A lysine in the first strand of the target offers a binder both backbone hydrogen bonds and a positive charge. The target is a xylose isomerase-like TIM barrel domain-containing protein from a Planctomycetota bacterium, and the binder is an 82-residue minibinder. All structures and binding outcomes here are computed predictions, and none has been measured.

Target sequence: MLLVVKQHGGDTGTGEACARIVREVNDPGVMVNYDAGNVMDYLNVDPIPDILKCAAEVRSFCIKDHRNWPQDQDCGPGFGEIDHYRLLHPVALTGLKMPLCCENIFAPVIPRPTDPAGVDALARRAREFLEVVTAGLQPRA

Starting binder: ERQVVLSFDENDDSFELEVFDVDDDDAFFVKSFKVPLSSSSSSIVALSPKDDVVVIAFRRKDGSKVVFKLTDFKLEEEKVDR

The predicted pose of the binder on its target:
Amino acid sequence: MLLVVKQHGGDTGTGEACARIVREVNDPGVMVNYDAGNVMDYLNVDPIPDILKCAAEVRSFCIKDHRNWPQDQDCGPGFGEIDHYRLLHPVALTGLKMPLCCENIFAPVIPRPTDPAGVDALARRAREFLEVVTAGLQPRA
Amino acid sequence: ERQVVLSFDENDDSFELEVFDVDDDDAFFVKSFKVPLSSSSSSIVALSPKDDVVVIAFRRKDGSKVVFKLTDFKLEEEKVDR
Repeated sequence: MLLVVKQHGGDTGTGEACARIVREVNDPGVMVNYDAGNVMDYLNVDPIPDILKCAAEVRSFCIKDHRNWPQDQDCGPGFGEIDHYRLLHPVALTGLKMPLCCENIFAPVIPRPTDPAGVDALARRAREFLEVVTAGLQPRA
Repeated sequence: ERQVVLSFDENDDSFELEVFDVDDDDAFFVKSFKVPLSSSSSSIVALSPKDDVVVIAFRRKDGSKVVFKLTDFKLEEEKVDR
């Protein structure tokens, strides 16, 4: 079992802050979940330099995106301002396998689908986007 | 494998615990719990993930401790003598 601390504003709103907590605990069962969308959304902190301060402690991700223009909005990965390749790269260098939990799949600005097929299409797009990013972080045959 | 995600919820002034089952590169949501404790006035002081039980200790501003025990199906406050 693994307990992970996730960013959601406040005193644990950055990966750096969460890393300080888990290092103080000093237990291999207590680590960091990285939520770049929340780091950007709640504190307006750039997650790219921030994840470098906790990469060794990251064991899972909450994947979504965020944009400040044309409006402040959470969205699916690849629709916002987060560079997921640069985000995942320092953690990929650890060689550890870990889950990428996609928490938002929706396109910004346009209405969300009201039917299951439309939702499934967005979920598939999000998965395909993450597969392309993670394939780019692996050696190719 | 089981992961428990602890987050500070600034909007609700609370802590949240989310339980996931992890399979290779996938995570499946199981359940969430709201910790009935002010997140703006409490801090995490100890975390102990053993077997299928998570023990989380918090300290309030007045210096008192509160301990919660999480199992698969419930979050319980534990009495703490010291």

That lysine is Lys6. The binder's first strand runs alongside it, with Arg2, Val4 and Leu6 bonding through their backbones to the target's Leu2, Val4 and Lys6. Binder Glu18 forms a salt bridge with Lys6. The binder's second and third strands meet target Pro99, and its fourth and fifth meet target Leu3 and its surroundings. Each round mutates the incumbent, the best binder so far.

## Round 1

Problem: Do p.Glu1Met, p.Glu10Leu and p.Leu47Arg together raise predicted affinity?

Solution: No, it is about unchanged, and the incumbent stays. Binder Met1 settles against target Leu2, which glutamate only grazes. Loop residue Leu10 cannot keep glutamate's hydrogen bond to the backbone of target Gly10. In the fourth strand, Arg47 gives up leucine's hydrophobic contacts with target Leu3, Val25 and Val30, and only brushes Asp27 and Val30. Gains and losses may cancel.

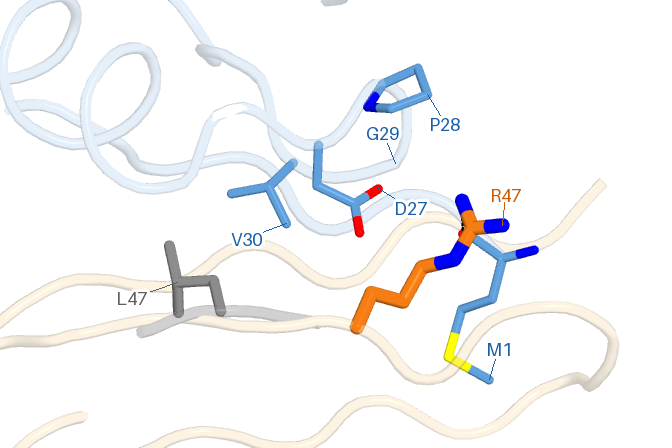
Binder p.Leu47Arg near target Asp27 and Val30, with the old binder laid onto the new pose, the old side chain gray, the new one orange and target residues blue. In every panel, a dashed line is a polar contact in that particular model; a bond that most other predictions lack is treated as absent in the text.

## Round 2

Problem: Is p.Asp24Gly a predicted improvement over the incumbent?

Solution: No, it is on par and is not kept. Neither aspartate nor glycine makes lasting target contact from this loop, so removing the side chain probably costs little.

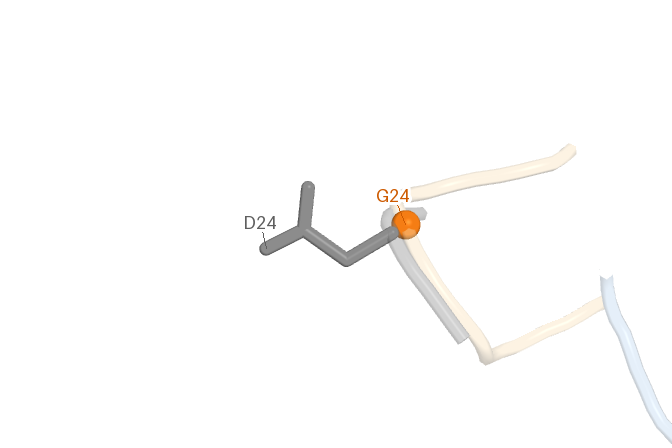
Binder p.Asp24Gly, with no target residue close enough to draw.

## Round 3

Problem: A colleague expects p.Ala27Pro to weaken binding. Does the prediction agree?

Solution: No, modelled binding is comparable, so alanine stays. In the third strand, proline keeps alanine's contact with target Pro99 and adds Cys101, while binder Asp25 gains a salt bridge with target Lys97. These additions bring no clear advantage.

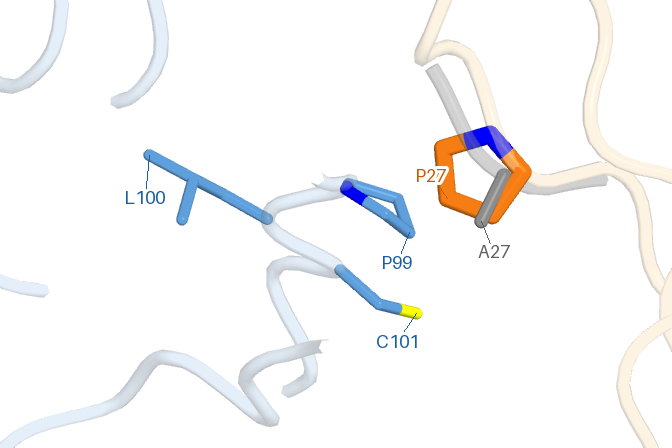
Binder p.Ala27Pro beside target Pro99, Leu100 and Cys101.

## Round 4

Problem: Is p.Pro49Tyr a predicted gain-of-affinity mutation?

Solution: No, computed affinity is much the same, and the incumbent stands. In the binder's fourth strand, proline lies against target Leu3, Gly29 and Val30, whereas the larger tyrosine meets Met1, Leu2 and Leu3. Binder Glu18 loses its salt bridge to target Lys6. The ring seems to trade one set of contacts for another.

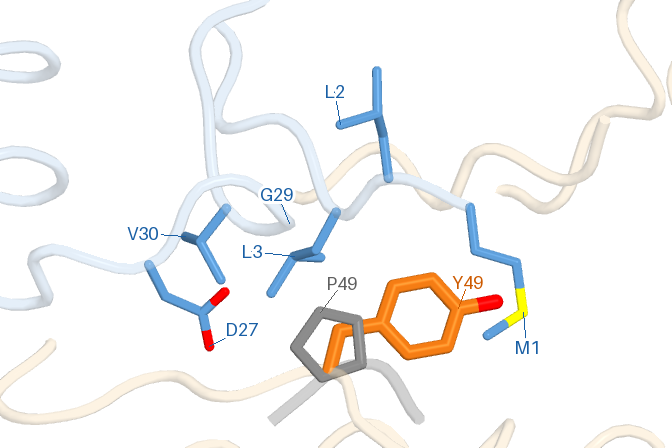
Binder p.Pro49Tyr among target Met1, Leu2, Leu3, Gly29 and Val30.

## Round 5

Problem: Does p.Asp52Leu improve on the incumbent's modelled binding?

Solution: No, the two are level, and aspartate remains. Leucine turns this loop's glancing contact with target Met1 into a fuller one, as suits two nonpolar side chains. Binder Glu10 meanwhile loses its bond to target Gly10, which may offset the benefit.

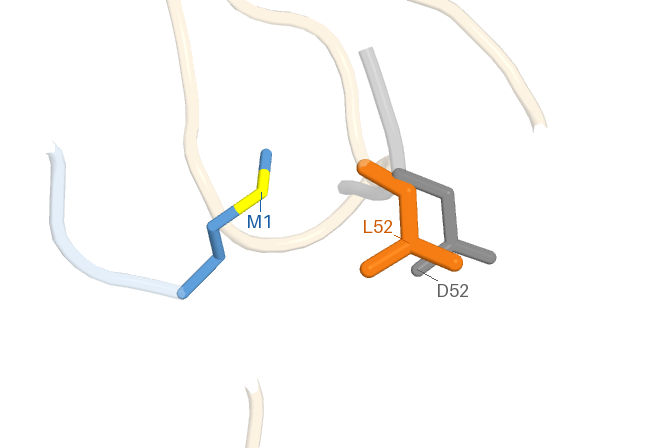
Binder p.Asp52Leu next to target Met1.

## Round 6

Problem: Is it true that p.Asp51Glu is predicted to bind more poorly?

Solution: No, predicted binding is similar, and the mutation is left behind. This loop residue keeps its charge and only skims target Met1 at either length.

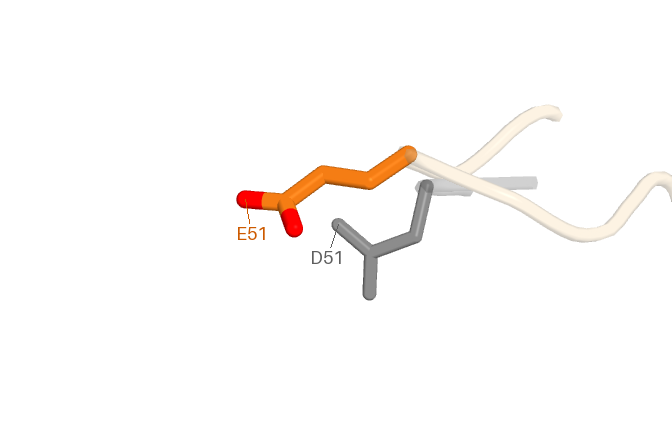
Binder p.Asp51Glu, with no target residue near enough to show.

## Round 7

Problem: Does p.Asp24Trp increase computed affinity?

Solution: No, it hardly moves, so the incumbent holds. Tryptophan, like aspartate and glycine, finds no stable partner on the target. Size appears to matter little at this loop position.

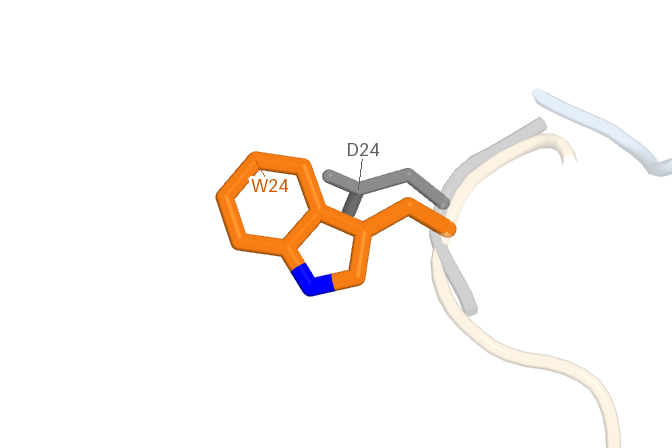
Binder p.Asp24Trp, with no target residue within drawing range.

## Round 8

Problem: Is p.Glu1Ala a step forward in predicted binding?

Solution: No, it is on par and is set aside. Alanine loses glutamate's faint contact with target Met1 and Leu2, suggesting that the tip of the binder's first strand contributes little.

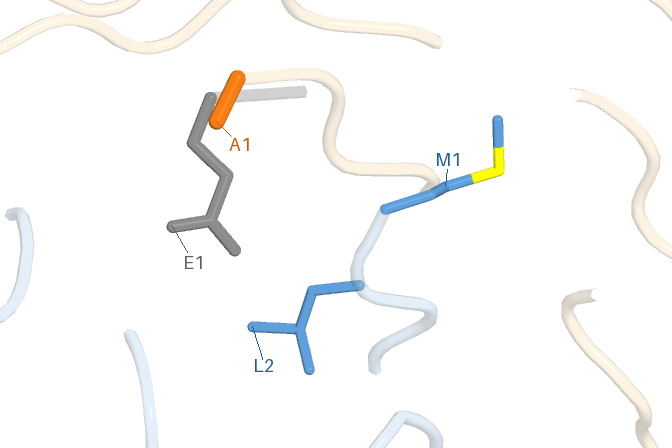
Binder p.Glu1Ala near target Met1 and Leu2.

## Round 9

Problem: My colleague thinks p.Glu1Thr, p.Val4Ile and p.Phe8Pro together weaken modelled binding. Do they?

Solution: No, it is comparable, and the incumbent stays. Binder Thr1 has no lasting contact. Ile4, branched and nonpolar like valine, preserves the strand pairing and the contact with target Leu3, and adds Met1. Pro8 keeps the backbone bond to target His8 and rests against that residue instead of Gly9 and Gly10. The surviving backbone bonds may explain the tolerance.

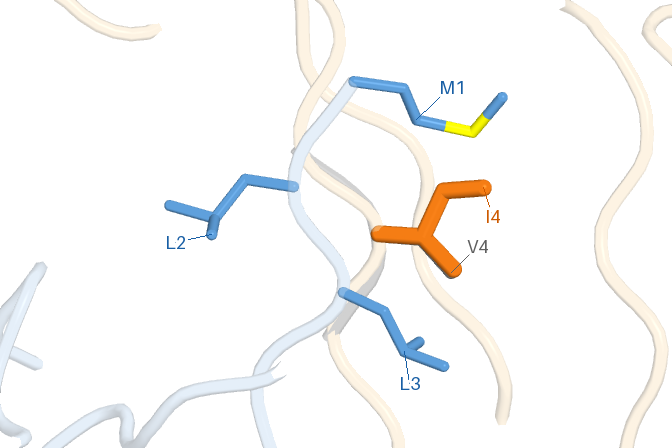
Binder p.Val4Ile beside target Met1, Leu2 and Leu3.

## Round 10

Problem: Do p.Arg2Lys, p.Phe8Leu and p.Glu10Gln together raise predicted affinity?

Solution: Yes, predicted affinity improves greatly, and all three enter the new incumbent. Binder Lys2 keeps arginine's contacts with target Met1 and Leu2. Leu8 loses phenylalanine's backbone bond to target His8 and only grazes His8, Gly9 and Thr12. Gln10 exchanges the bond to target Gly10 for bonds to the backbone and side chain of Asp11. A neutral amide plausibly suits that acidic neighbour better than glutamate does, but no mutation is isolated. Elsewhere, binder Gln3 gains a bond to the backbone of target Arg59, and binder Ile56 reaches target Leu3.

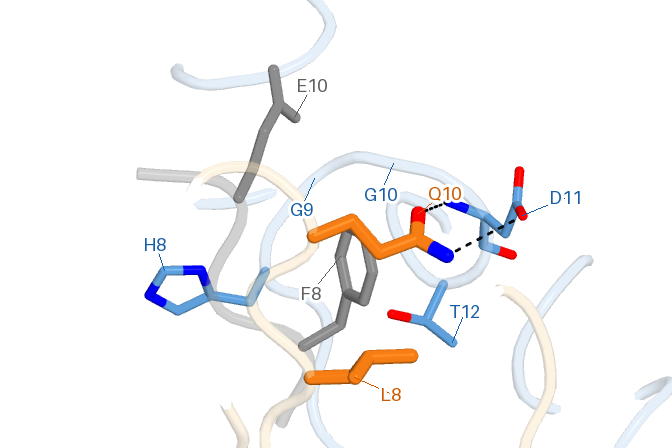
Binder p.Phe8Leu and p.Glu10Gln along the target loop from His8 to Thr12.

## Round 11

Problem: Is the variant with p.Glu1Ser, p.Leu8Phe and p.Ala27Glu a predicted improvement?

Solution: No, it is a large step backward and is rejected. Binder Ser1 loses glutamate's light contact. Phe8 regains the backbone bond to target His8 and leans on Thr12. Glu27 leaves target Pro99 for Cys101, and binder Gln3 loses its bond to target Arg59. A charge beside nonpolar Pro99 may be costly, or leucine may fit position 8 better; this round cannot separate the causes.

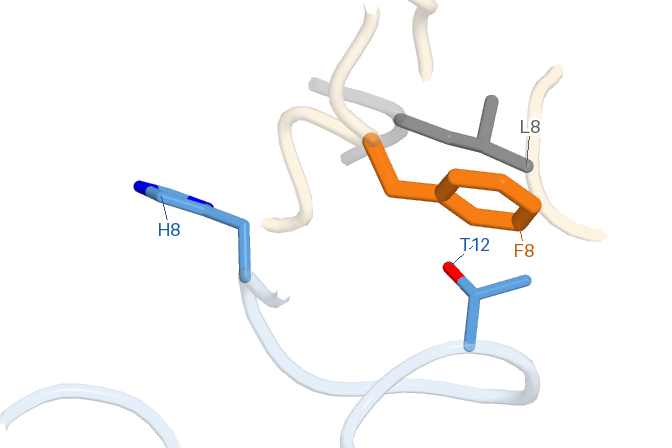
Binder p.Leu8Phe beside target His8 and Thr12.

## Round 12

Problem: A colleague expects p.Glu1Ser, p.Val4Asn and p.Asp24Gly together to lower affinity. Does the prediction agree?

Solution: Yes, predicted binding is far weaker, and the incumbent remains. The variant cannot be placed reliably on the target, so its contacts are unknown. In the incumbent, Glu1 and Asp24 touch the target only lightly, while Val4 sits within the paired strand against target Met1 and Leu3. Polar asparagine suits both strands and nonpolar surfaces less well, making it the likeliest cause. Ser1, shared with the previous round, is not ruled out.

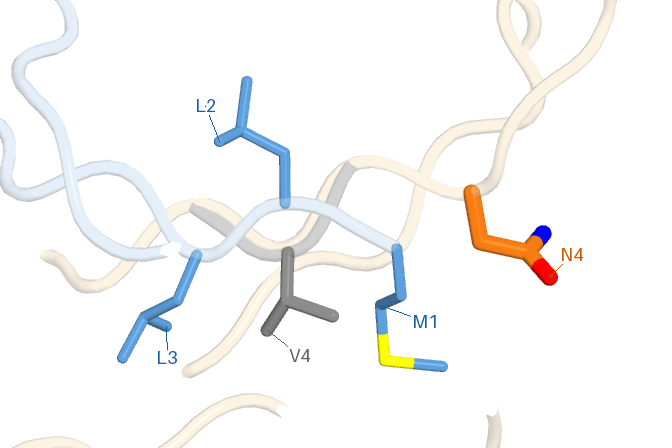
Binder p.Val4Asn near target Met1, Leu2 and Leu3, with the variant laid onto the earlier design's pose.

## Round 13

Problem: Do p.Val5Ile, p.Ser7Leu and p.Val54Ile yield a gain in computed affinity?

Solution: No, computed affinity falls, and none is kept. The binder shifts. Its residue 5 moves from target Val4, Lys6 and Asn33 to Leu2 and Pro99, and its residue 7 from His8 to Val4 and Lys6. In the fifth strand, Ile54 keeps target Met1 but loses Leu3. Binder Lys2 and Gln3 lose their hydrogen bonds to the target. The added bulk may push the paired strands out of alignment.

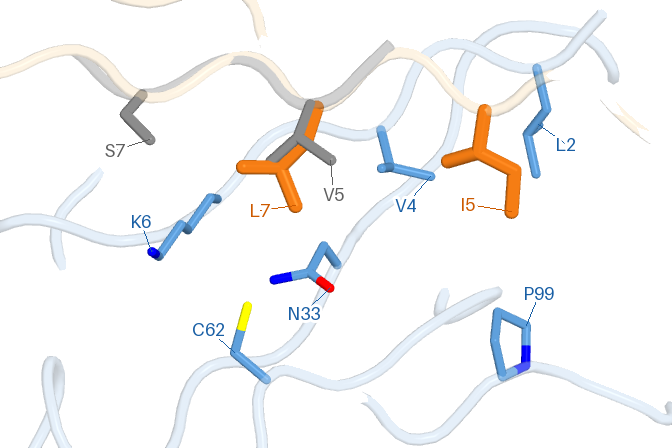
Binder p.Val5Ile and p.Ser7Leu near target Leu2, Val4, Lys6 and Pro99, with the old binder laid onto the new pose.

## Round 14

Problem: Do p.Ser48Pro, p.Pro49Ala and p.Val54Ala together improve modelled binding?

Solution: No, it is on par, so the incumbent stands. Binder Pro48, with neither a hydroxyl nor a backbone NH, loses serine's bonds to target Asp27. Ala49 only brushes target Asp27, Gly29 and Val30, where proline rests against Met1 and Gly29. Ala54 loses target Leu3 and keeps just a trace of Met1. Binder Ile44 gains target Thr12, but the contacts do not readily explain the even result.

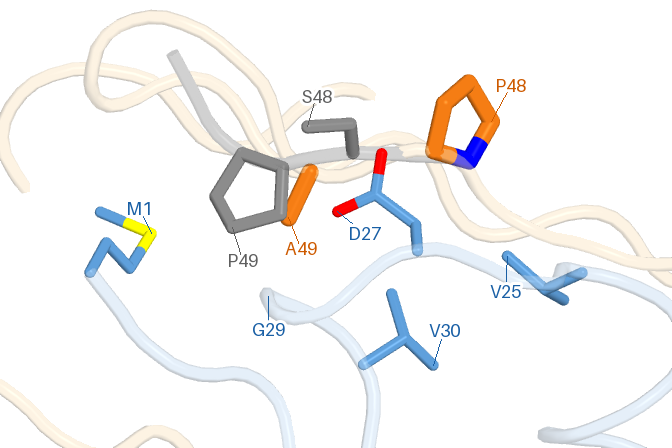
Binder p.Ser48Pro and p.Pro49Ala near target Val25, Asp27, Gly29 and Val30.

## Round 15

Problem: Is it true that p.Leu6Ala, p.Asp25Glu and p.Pro49Phe together reduce predicted affinity?

Solution: Yes, it drops, and the variant is discarded. Binder Ala6 keeps the backbone bonds to target Val4 and Lys6. Glu25 loses aspartate's slight contact with target Met98, Pro99 and Leu100, while Phe49 retains Met1 but leaves Gly29. Binder Gln3 again loses target Arg59. Trimming leucine may weaken support for the paired strand, though the blame cannot be assigned.

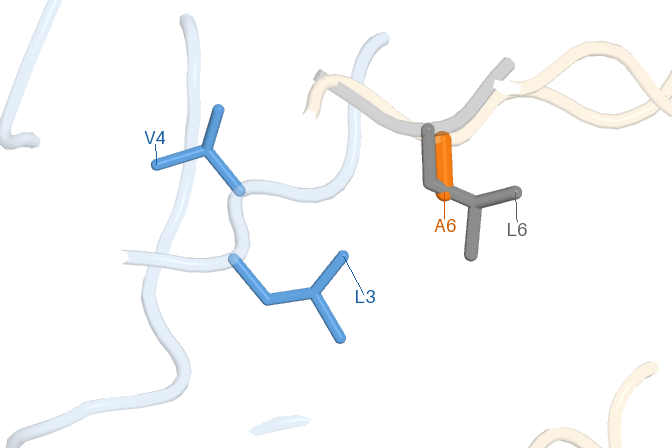
Binder p.Leu6Ala opposite target Leu3 and Val4.

## Round 16

Problem: Do p.Val5Ala, p.Val22Leu and p.Ala46Lys produce a predicted gain in affinity?

Solution: No, modelled affinity declines, and the incumbent is retained. Binder Ala5 only grazes target Val4 and Lys6 and no longer reaches Asn33. Leu22, in the second strand, loses valine's contact with target Pro99. Lys46, in the fourth, loses alanine's contact with target Val30. Each removes a close fit of a small nonpolar side chain, so all may contribute.

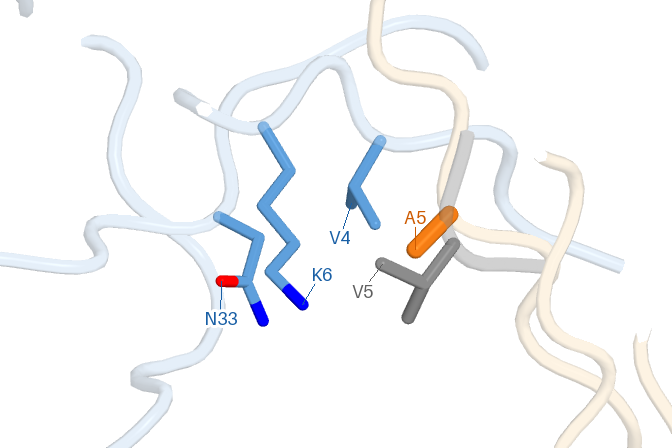
Binder p.Val5Ala facing target Val4, Lys6 and Asn33.

## Round 17

Problem: Is p.Pro49Ala a predicted improvement over the incumbent?

Solution: Yes, a large one, and it becomes the incumbent. Alanine gives up proline's contact with target Met1, stays against Gly29 and forms a backbone hydrogen bond to Asp27, plausibly through the NH that proline lacks. Binder Gln10 also resettles, leaving the backbone of target Asp11 to bond with that of His8 and lie against Gly9 and Tyr42. Tyrosine and phenylalanine at binder position 49 do not make the Asp27 bond, so small size probably matters too. Nor does alanine in round 14, where the accompanying mutations apparently mask its benefit.

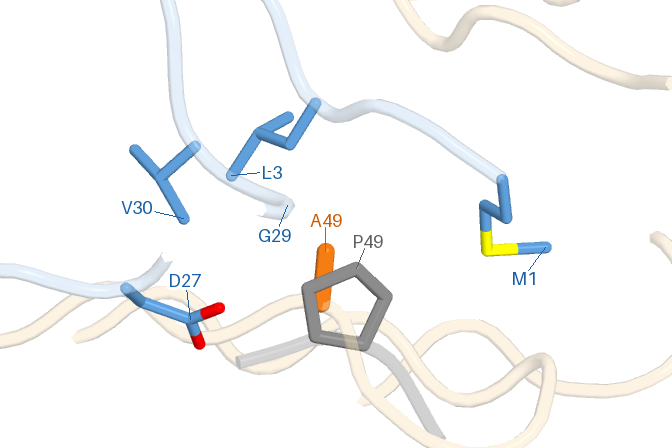
Binder p.Pro49Ala among target Met1, Leu3, Asp27, Gly29 and Val30.

## What the target wants

The best design carries p.Arg2Lys, p.Phe8Leu, p.Glu10Gln and p.Pro49Ala. It is predicted to bind far better than the starting binder, with a confidently modelled interface.

Final binder: EKQVVLSLDQNDDSFELEVFDVDDDDAFFVKSFKVPLSSSSSSIVALSAKDDVVVIAFRRKDGSKVVFKLTDFKLEEEKVDR

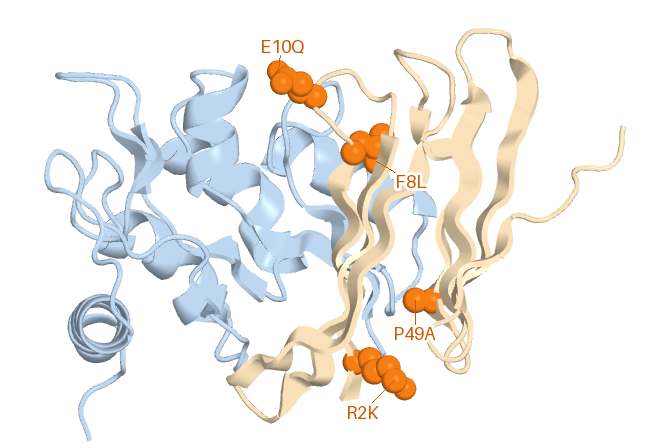
The whole final complex, with the target pale blue, the binder pale orange and side chains that differ from the start as orange spheres.

The predictions favor a binder whose residues 2, 4 and 6 pair through their backbones with target Leu2, Val4 and Lys6. Binder position 4 suits a branched nonpolar residue, and position 5 suits valine, since variants carrying a larger or smaller residue there fare worse. Binder Gln3 supplies hydrogen bonds to target Arg59 and Ser60, and Glu18 a counter-charge to target Lys6. Leu8 and neutral Gln10 are favored beside the target's His8 loop, though only as a set with Lys2.

Around that strand, the models favor compact nonpolar residues at binder positions 22 and 27 against target Pro99, and aliphatic ones at 47, 54 and 56 around target Leu3. The clearest single preference is alanine at 49, whose backbone can bond to target Asp27. Binder positions 24, 51 and 52 tolerate the changes tried without gain.

With the caution that the evidence comes from combined mutations, the predictions argue against a polar residue at binder position 4, trimming Leu6, extra bulk at 5 and 7, and charges at 27 or 46, which face nonpolar parts of the target.